# Nanobody mutations at the surface of an EthD domain

The target was an EthD domain-containing protein from Pseudomonadota, and the sequence used may represent one domain of it. The site combined a helical face, the adjoining strands and a proline-rich loop. All structures and binding effects described here were computed rather than measured.

Target sequence: MYMVAFCYPNGEARKFDYEHLVNRHLPLGVGLTHKHLEIKPLKIVAYFPVHGPNNKEDSSPYSAITNVYFEKKEEAEKFLGLFDVEEAARLLSEDFPNYTPGPPSVLMARVTEITDMDALVDQFVQTQ

Starting nanobody (VHH): QVKLEESGGGLVQAGGSLRLSCAASGSLRRFFFAGWFRQAPGKEREFVADIMKSGRVKYYADSVKGRFTIYRDNYKNTVYLQMNSLKPEDTAVYYCNAESMREARSYWGQGTQVTVSS

Residues are numbered sequentially along each chain, not by an antibody scheme. At the start, the binder's CDR1 and CDR2 lay against the target's helical face and loop, while CDR3 reached the strands. Each trial mutated the incumbent, the best design up to that point, and was compared with it.

## Trial 1: R30K, S54F and E99Q

R30K, S54F and E99Q together gave a predicted gain and were carried forward. In CDR2, Ser54 had made no stable contact, whereas Phe54 packed on target Ala89. In CDR3, Glu99 had hydrogen-bonded to the backbone of target Val106; Gln99 bonded to that of Pro104 as well, but no longer packed on Ser105. An amide can both donate and accept hydrogen bonds, which may suit exposed backbone. CDR1 position 30 stayed off the target, and the separate contributions were unresolved.

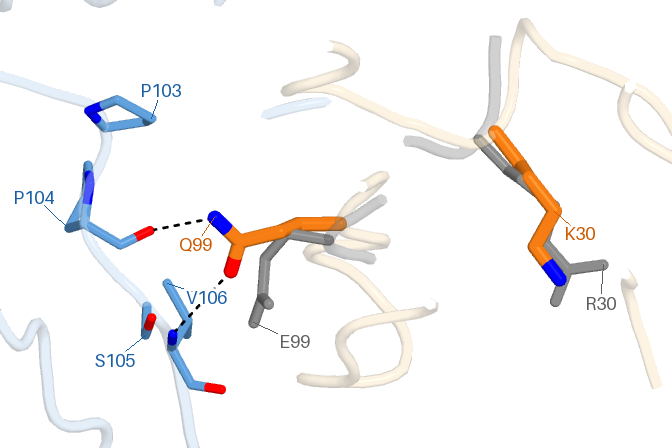
E99Q and R30K are shown with target Pro103 to Val106, with old side chains in gray, new ones in orange and target residues in blue. These views use one predicted model apiece and draw its polar contacts as dashes; the text counts only contacts that most of the models share.

## Trial 2: F32L, R56T and S106Q

Computed binding went down with F32L, R56T and S106Q. The binder's Phe32, in CDR1, had covered target Phe83, Ala89, Ser93 and Phe96, but the smaller Leu32 retained only Phe83. Its neighbor Phe33 also lost target Phe96 and Pro104. Neither residue at CDR2 position 56 made a lasting contact, and the new CDR3 Gln106 only grazed target Ser105.

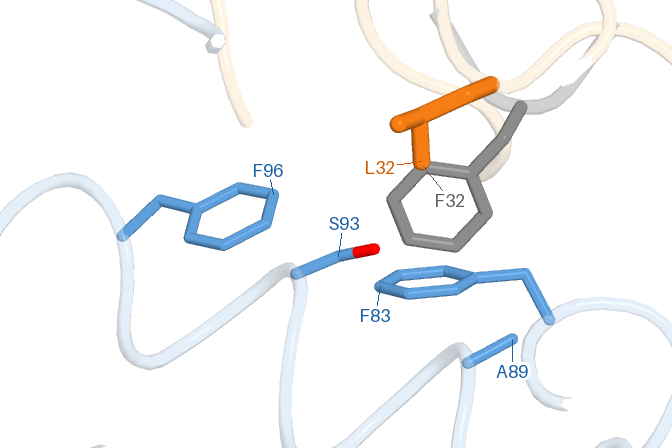
F32L is shown with target Phe83, Ala89, Ser93 and Phe96.

## Trial 3: F32L and R56T

Without S106Q, the pair F32L and R56T still reduced predicted binding, so the glutamine was not needed for the loss. Leu32 again kept only target Phe83, and the binder's Phe33 shed the same contacts. Thinner hydrophobic packing by CDR1 was a plausible cause in this background, although R56T was not tested separately.

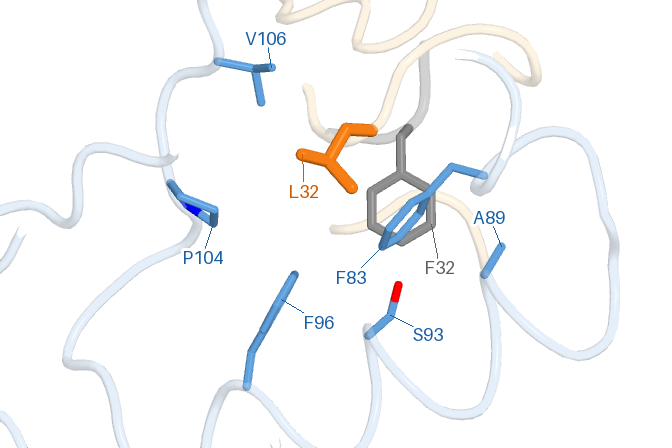
F32L is shown among target Phe83, Ala89, Ser93, Phe96, Pro104 and Val106.

## Trial 4: Y59K, M101A and A104P

The combination of Y59K, M101A and A104P was predicted to be severely damaging, and no reliable bound arrangement emerged. In the incumbent, CDR2 Tyr59 had lain on target Pro97, Pro101 and Gly102, with hydrogen bonds to Arg14 and the Thr100 backbone. In CDR3, Met101 had packed on target Phe6, Phe83 and Val106, and Ala104 on Leu107. Losing the ring, shortening the methionine or constraining the loop with proline could each have contributed.

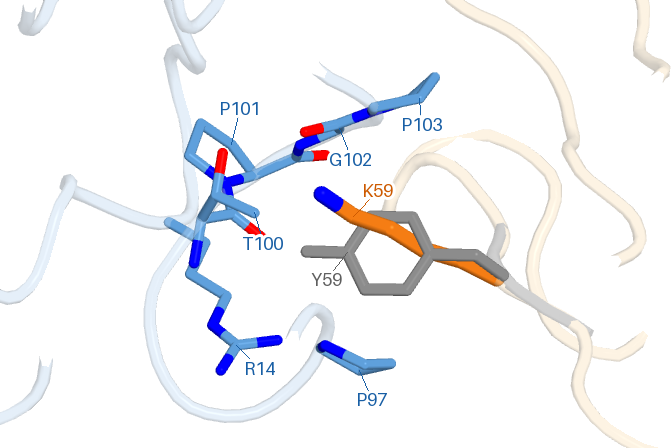
Y59K, with the variant laid onto the incumbent's pose, is shown beside target Arg14, Pro97 and Thr100 to Pro103.

## Trial 5: V57L and R105K

V57L with R105K produced a large predicted loss. CDR2 Val57 had packed on target Ser93, Glu94 and Pro97, and Leu57 lost the proline. The binder's Phe32, Met52 and Phe54 also gave up contacts, suggesting that the longer side chain disturbed the fit along the helix. Arginine and lysine at CDR3 position 105 both merely brushed target Val106, so their contacts offered no explanation.

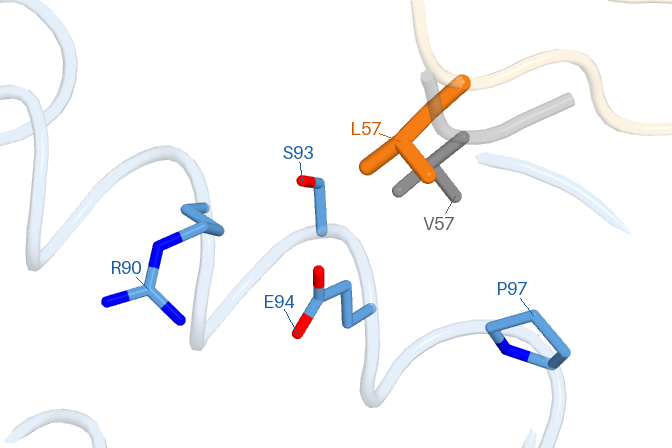
V57L is shown with target Arg90, Ser93, Glu94 and Pro97.

## Trial 6: F32L, V57S and R105S

Predicted binding fell sharply with F32L, V57S and R105S, and the complex could not be modelled with confidence. The binder's Phe32 and Val57 had both rested on the helical face around target Ser93, while Arg105 had been marginal. Shrinking one hydrophobic side chain and making the other polar may have left too little packing there.

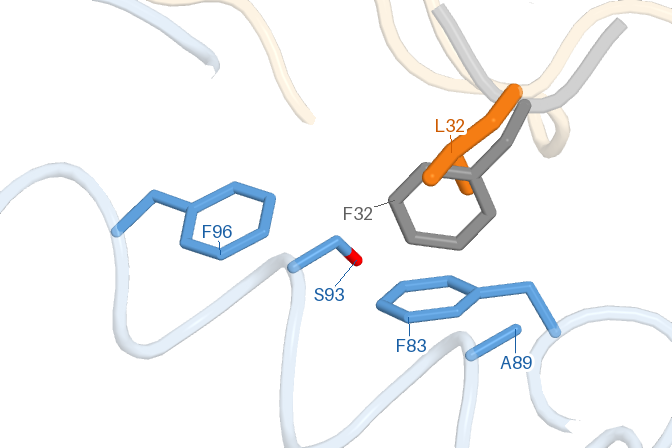
F32L is shown beside target Phe83, Ala89, Ser93 and Phe96.

## Trial 7: Q99M and M101L

Q99M and M101L were predicted to be strongly damaging. Leu101 kept the methionine's contacts with target Phe6, Phe83 and Val106 and added Leu80. Met99 packed on target Val106 but could not reproduce the glutamine's hydrogen bonds to the Pro104 and Val106 backbone. Those lost bonds were a possible cause, though a poorer fit of the branched leucine was not excluded.

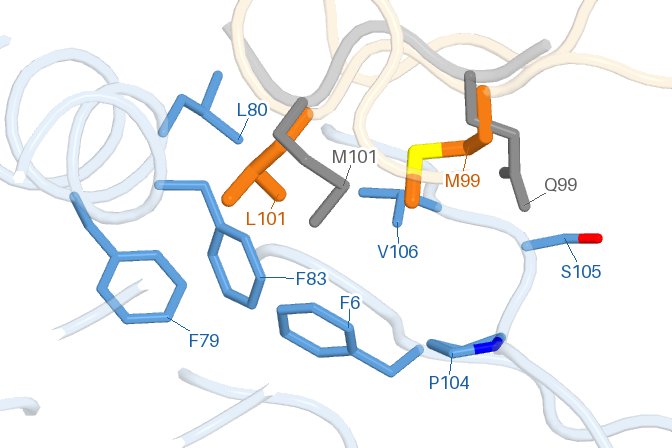
Q99M and M101L are shown with target Phe6, Phe79, Leu80, Phe83 and Pro104 to Val106.

## Trial 8: R29S, F32L and M52N

R29S, F32L and M52N improved predicted binding, and this variant became the incumbent. CDR2 Met52 had packed on target Ser93, Phe96 and Pro97, whereas Asn52 hydrogen-bonded to Ser93. This time Leu32 kept all the phenylalanine's partners: target Phe83, Ala89, Ser93 and Phe96. The shorter, polar Asn52 may have let the leucine settle against the helix, so that its effect depended on its neighbors. CDR1 position 29 made no stable contact before or after.

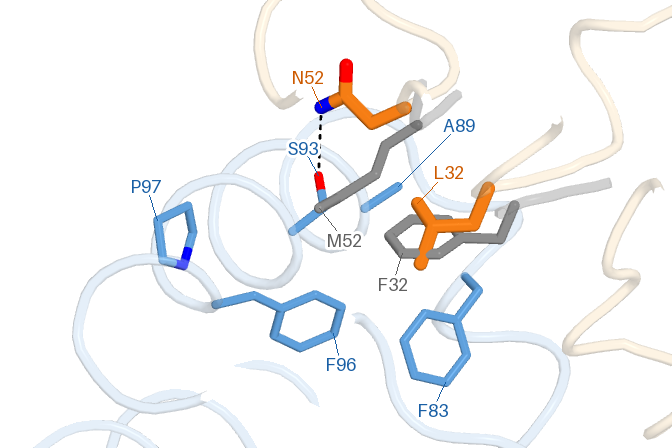
F32L and M52N are shown with target Phe83, Ala89, Ser93, Phe96 and Pro97.

## Trial 9: R56V and Y59F

R56V and Y59F were predicted to be tolerated, with essentially no change, and the incumbent was retained. Its Arg56 had formed a salt bridge with target Glu94, which Val56 lost. Phe59 gave up the hydrogen bond to the target's Thr100 backbone, but kept Pro101, Gly102 and Pro103 and added Phe96 and Pro97. Either the polar contacts were dispensable or the broader ring packing compensated.

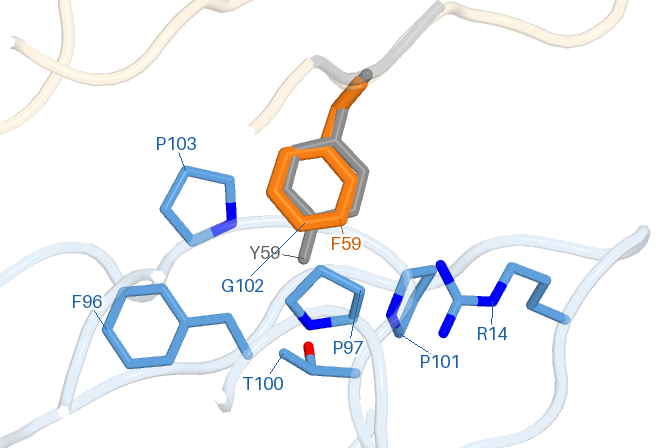
Y59F is shown with target Arg14, Phe96, Pro97 and Thr100 to Pro103.

## Trial 10: R56Y, R102D and A104W

A large predicted loss followed R56Y, R102D and A104W. CDR3 Arg102 had packed on target Gly81 and formed a salt bridge with Asp84; Asp102 instead placed a negative charge beside that aspartate. Tyr56 exchanged the salt bridge to target Glu94 for a hydrogen bond and packing. Trp104 added target Leu80 and Met108 to the alanine's Val106 and Leu107. Charge repulsion was the most evident liability, although the bulky rings may also have fitted poorly.

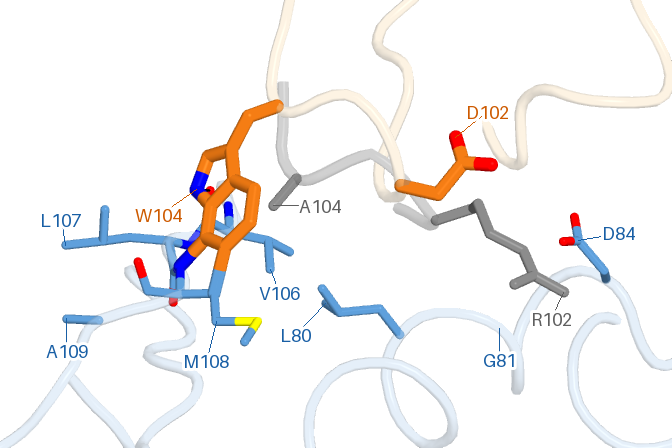
R102D and A104W are shown with target Leu80, Gly81, Asp84 and Val106 to Ala109.

## Trial 11: R56T and M101F

Computed binding went up with R56T and M101F, and both were kept. Met101 had touched target Phe83 and Val106; Phe101 also reached Phe96 and Pro104, while the binder's Leu32 released Phe96. A broad aromatic ring probably suited this hydrophobic patch between helices and strand. Thr56 replaced the salt bridge to target Glu94 with a hydrogen bond and packing, contacts it had not made in trials 2 and 3. Either mutation could have supplied the gain.

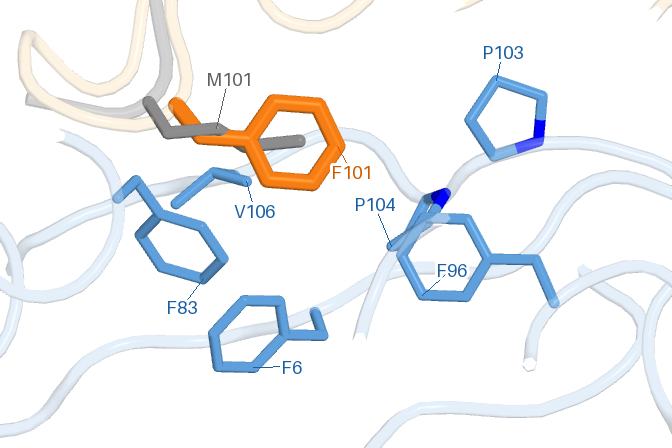
M101F is shown with target Phe6, Phe83, Phe96, Pro103, Pro104 and Val106.

## Trial 12: F33Y, Y59S and F101Y

Predicted binding was greatly reduced by F33Y, Y59S and F101Y. Tyr33 and Tyr101 preserved the phenylalanines' packing and added hydrogen bonds to the target backbone at Ser93 and Pro104, respectively. Ser59, however, lost all the tyrosine's contacts with target Pro97 and Thr100 to Pro103. Uncovering that loop was a likely cause, though burying the new hydroxyls may have carried a cost too.

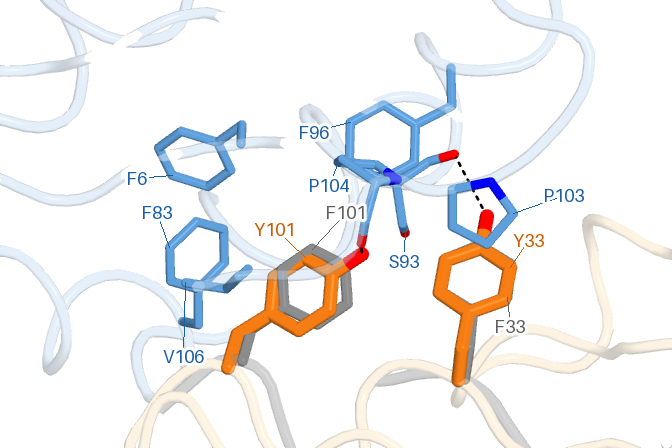
F33Y and F101Y are shown with target Phe6, Phe83, Ser93, Phe96, Pro103, Pro104 and Val106.

## Trial 13: T56V and F101P

T56V and F101P were predicted to be damaging. Val56, similar in shape to threonine but without its hydroxyl, lost the hydrogen bond to target Glu94 and scarcely reached it. Pro101 of the binder retained target Phe83 but lost Phe96, Pro104 and Val106. Because Val56 had been part of a tolerated pair in trial 9, the reduced packing at position 101 seemed the likelier cause.

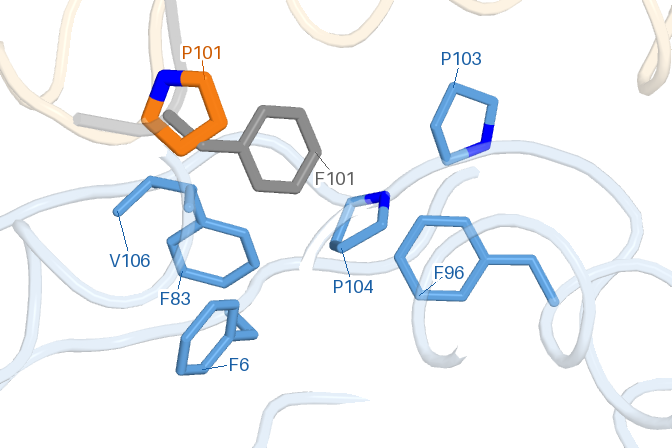
F101P is shown with target Phe6, Phe83, Phe96, Pro103, Pro104 and Val106.

## Trial 14: F33Y, N52Q and Y59Q

With F33Y, N52Q and Y59Q, computed binding dropped steeply. Gln52 preserved the hydrogen bond to target Ser93, and Tyr33 again added one to its backbone. Gln59 kept target Pro97 and bonded to the Thr100 and Pro101 backbone, but lost the ring's packing on Pro101 to Pro103. Polar contacts apparently could not replace that packing, although F33Y, shared with trial 12, remained an alternative explanation.

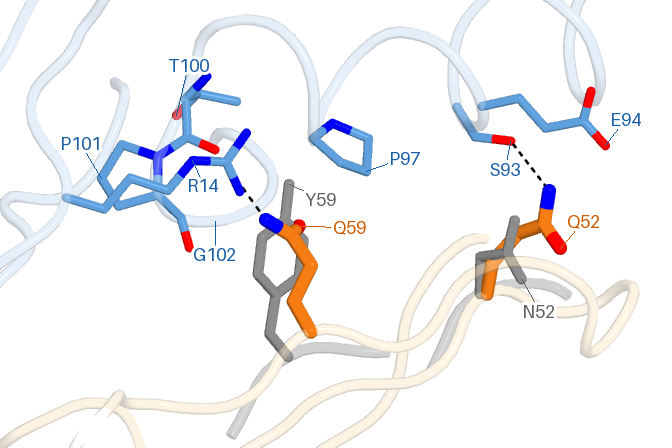
N52Q and Y59Q are shown with target Arg14, Ser93, Glu94, Pro97 and Thr100 to Gly102.

## Trial 15: Y59W, F101P and A104S

Y59W, F101P and A104S gave a predicted loss. Trp59 maintained the packing on the target's loop, added Phe96 and moved its backbone hydrogen bond from Thr100 to Pro101. The binder's Pro101 again held only target Phe83, and Ser104 exchanged packing on target Val106 and Leu107 for glancing contacts. The result resembled trial 13, pointing to the shared proline and leaving the tryptophan's own effect unknown.

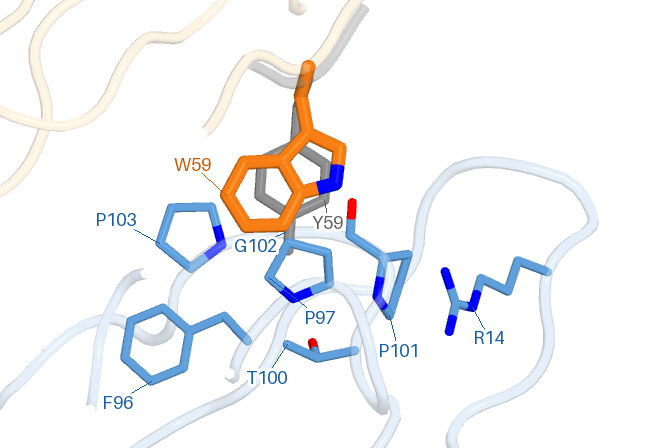
Y59W is shown with target Arg14, Phe96, Pro97 and Thr100 to Pro103.

## The final design

The best design overall came from trial 11 and carried R29S, R30K, F32L, M52N, S54F, R56T, E99Q and M101F. Its predicted binding was much better than that of the start, and its interface was modelled with confidence.

Final sequence: QVKLEESGGGLVQAGGSLRLSCAASGSLSKFLFAGWFRQAPGKEREFVADINKFGTVKYYADSVKGRFTIYRDNYKNTVYLQMNSLKPEDTAVYYCNAQSFREARSYWGQGTQVTVSS

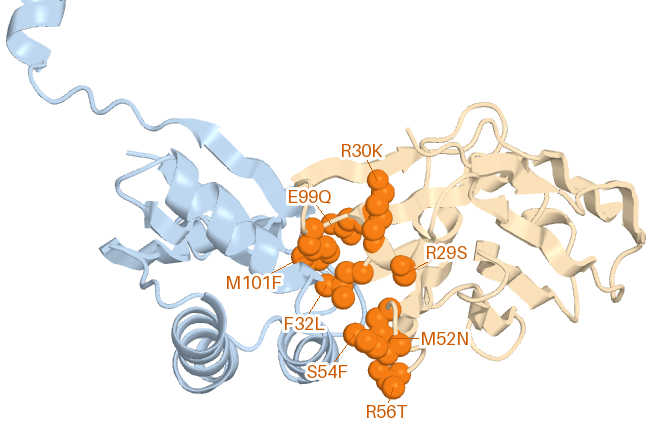
The whole final complex is shown with the target in pale blue, the binder in pale orange and the side chains that differ from the start as orange spheres.

## What the target wants from a binder

The predictions favored a hydrophobic core, with the binder's Phe101 on target Phe83, Phe96, Pro104 and Val106, flanked by Leu32 and Phe33. They also favored an aromatic ring at binder position 59 over the proline-rich loop, where the hydroxyl appeared optional. Along the helix, the preferred binder set Phe54 on target Glu86, Ala89 and Arg90, and compact Val57 on Glu94 and Pro97. Short polar side chains, Asn52 and Thr56, bonded to target Ser93 and Glu94. In CDR3, positive Arg102 paired with target Asp84, and small Ala104 lay on Val106 and Leu107. Gln99 was retained, though its earlier backbone bonds were not among the final contacts.

The predictions disfavored designs with a non-aromatic residue at binder position 59, a negative charge facing target Asp84, proline or alanine at 101, or leucine or serine at 57. Leu32 was favored only alongside Asn52 and Ser29. Since every trial combined mutations, these preferences were inferences, and added contacts alone did not ensure a predicted gain.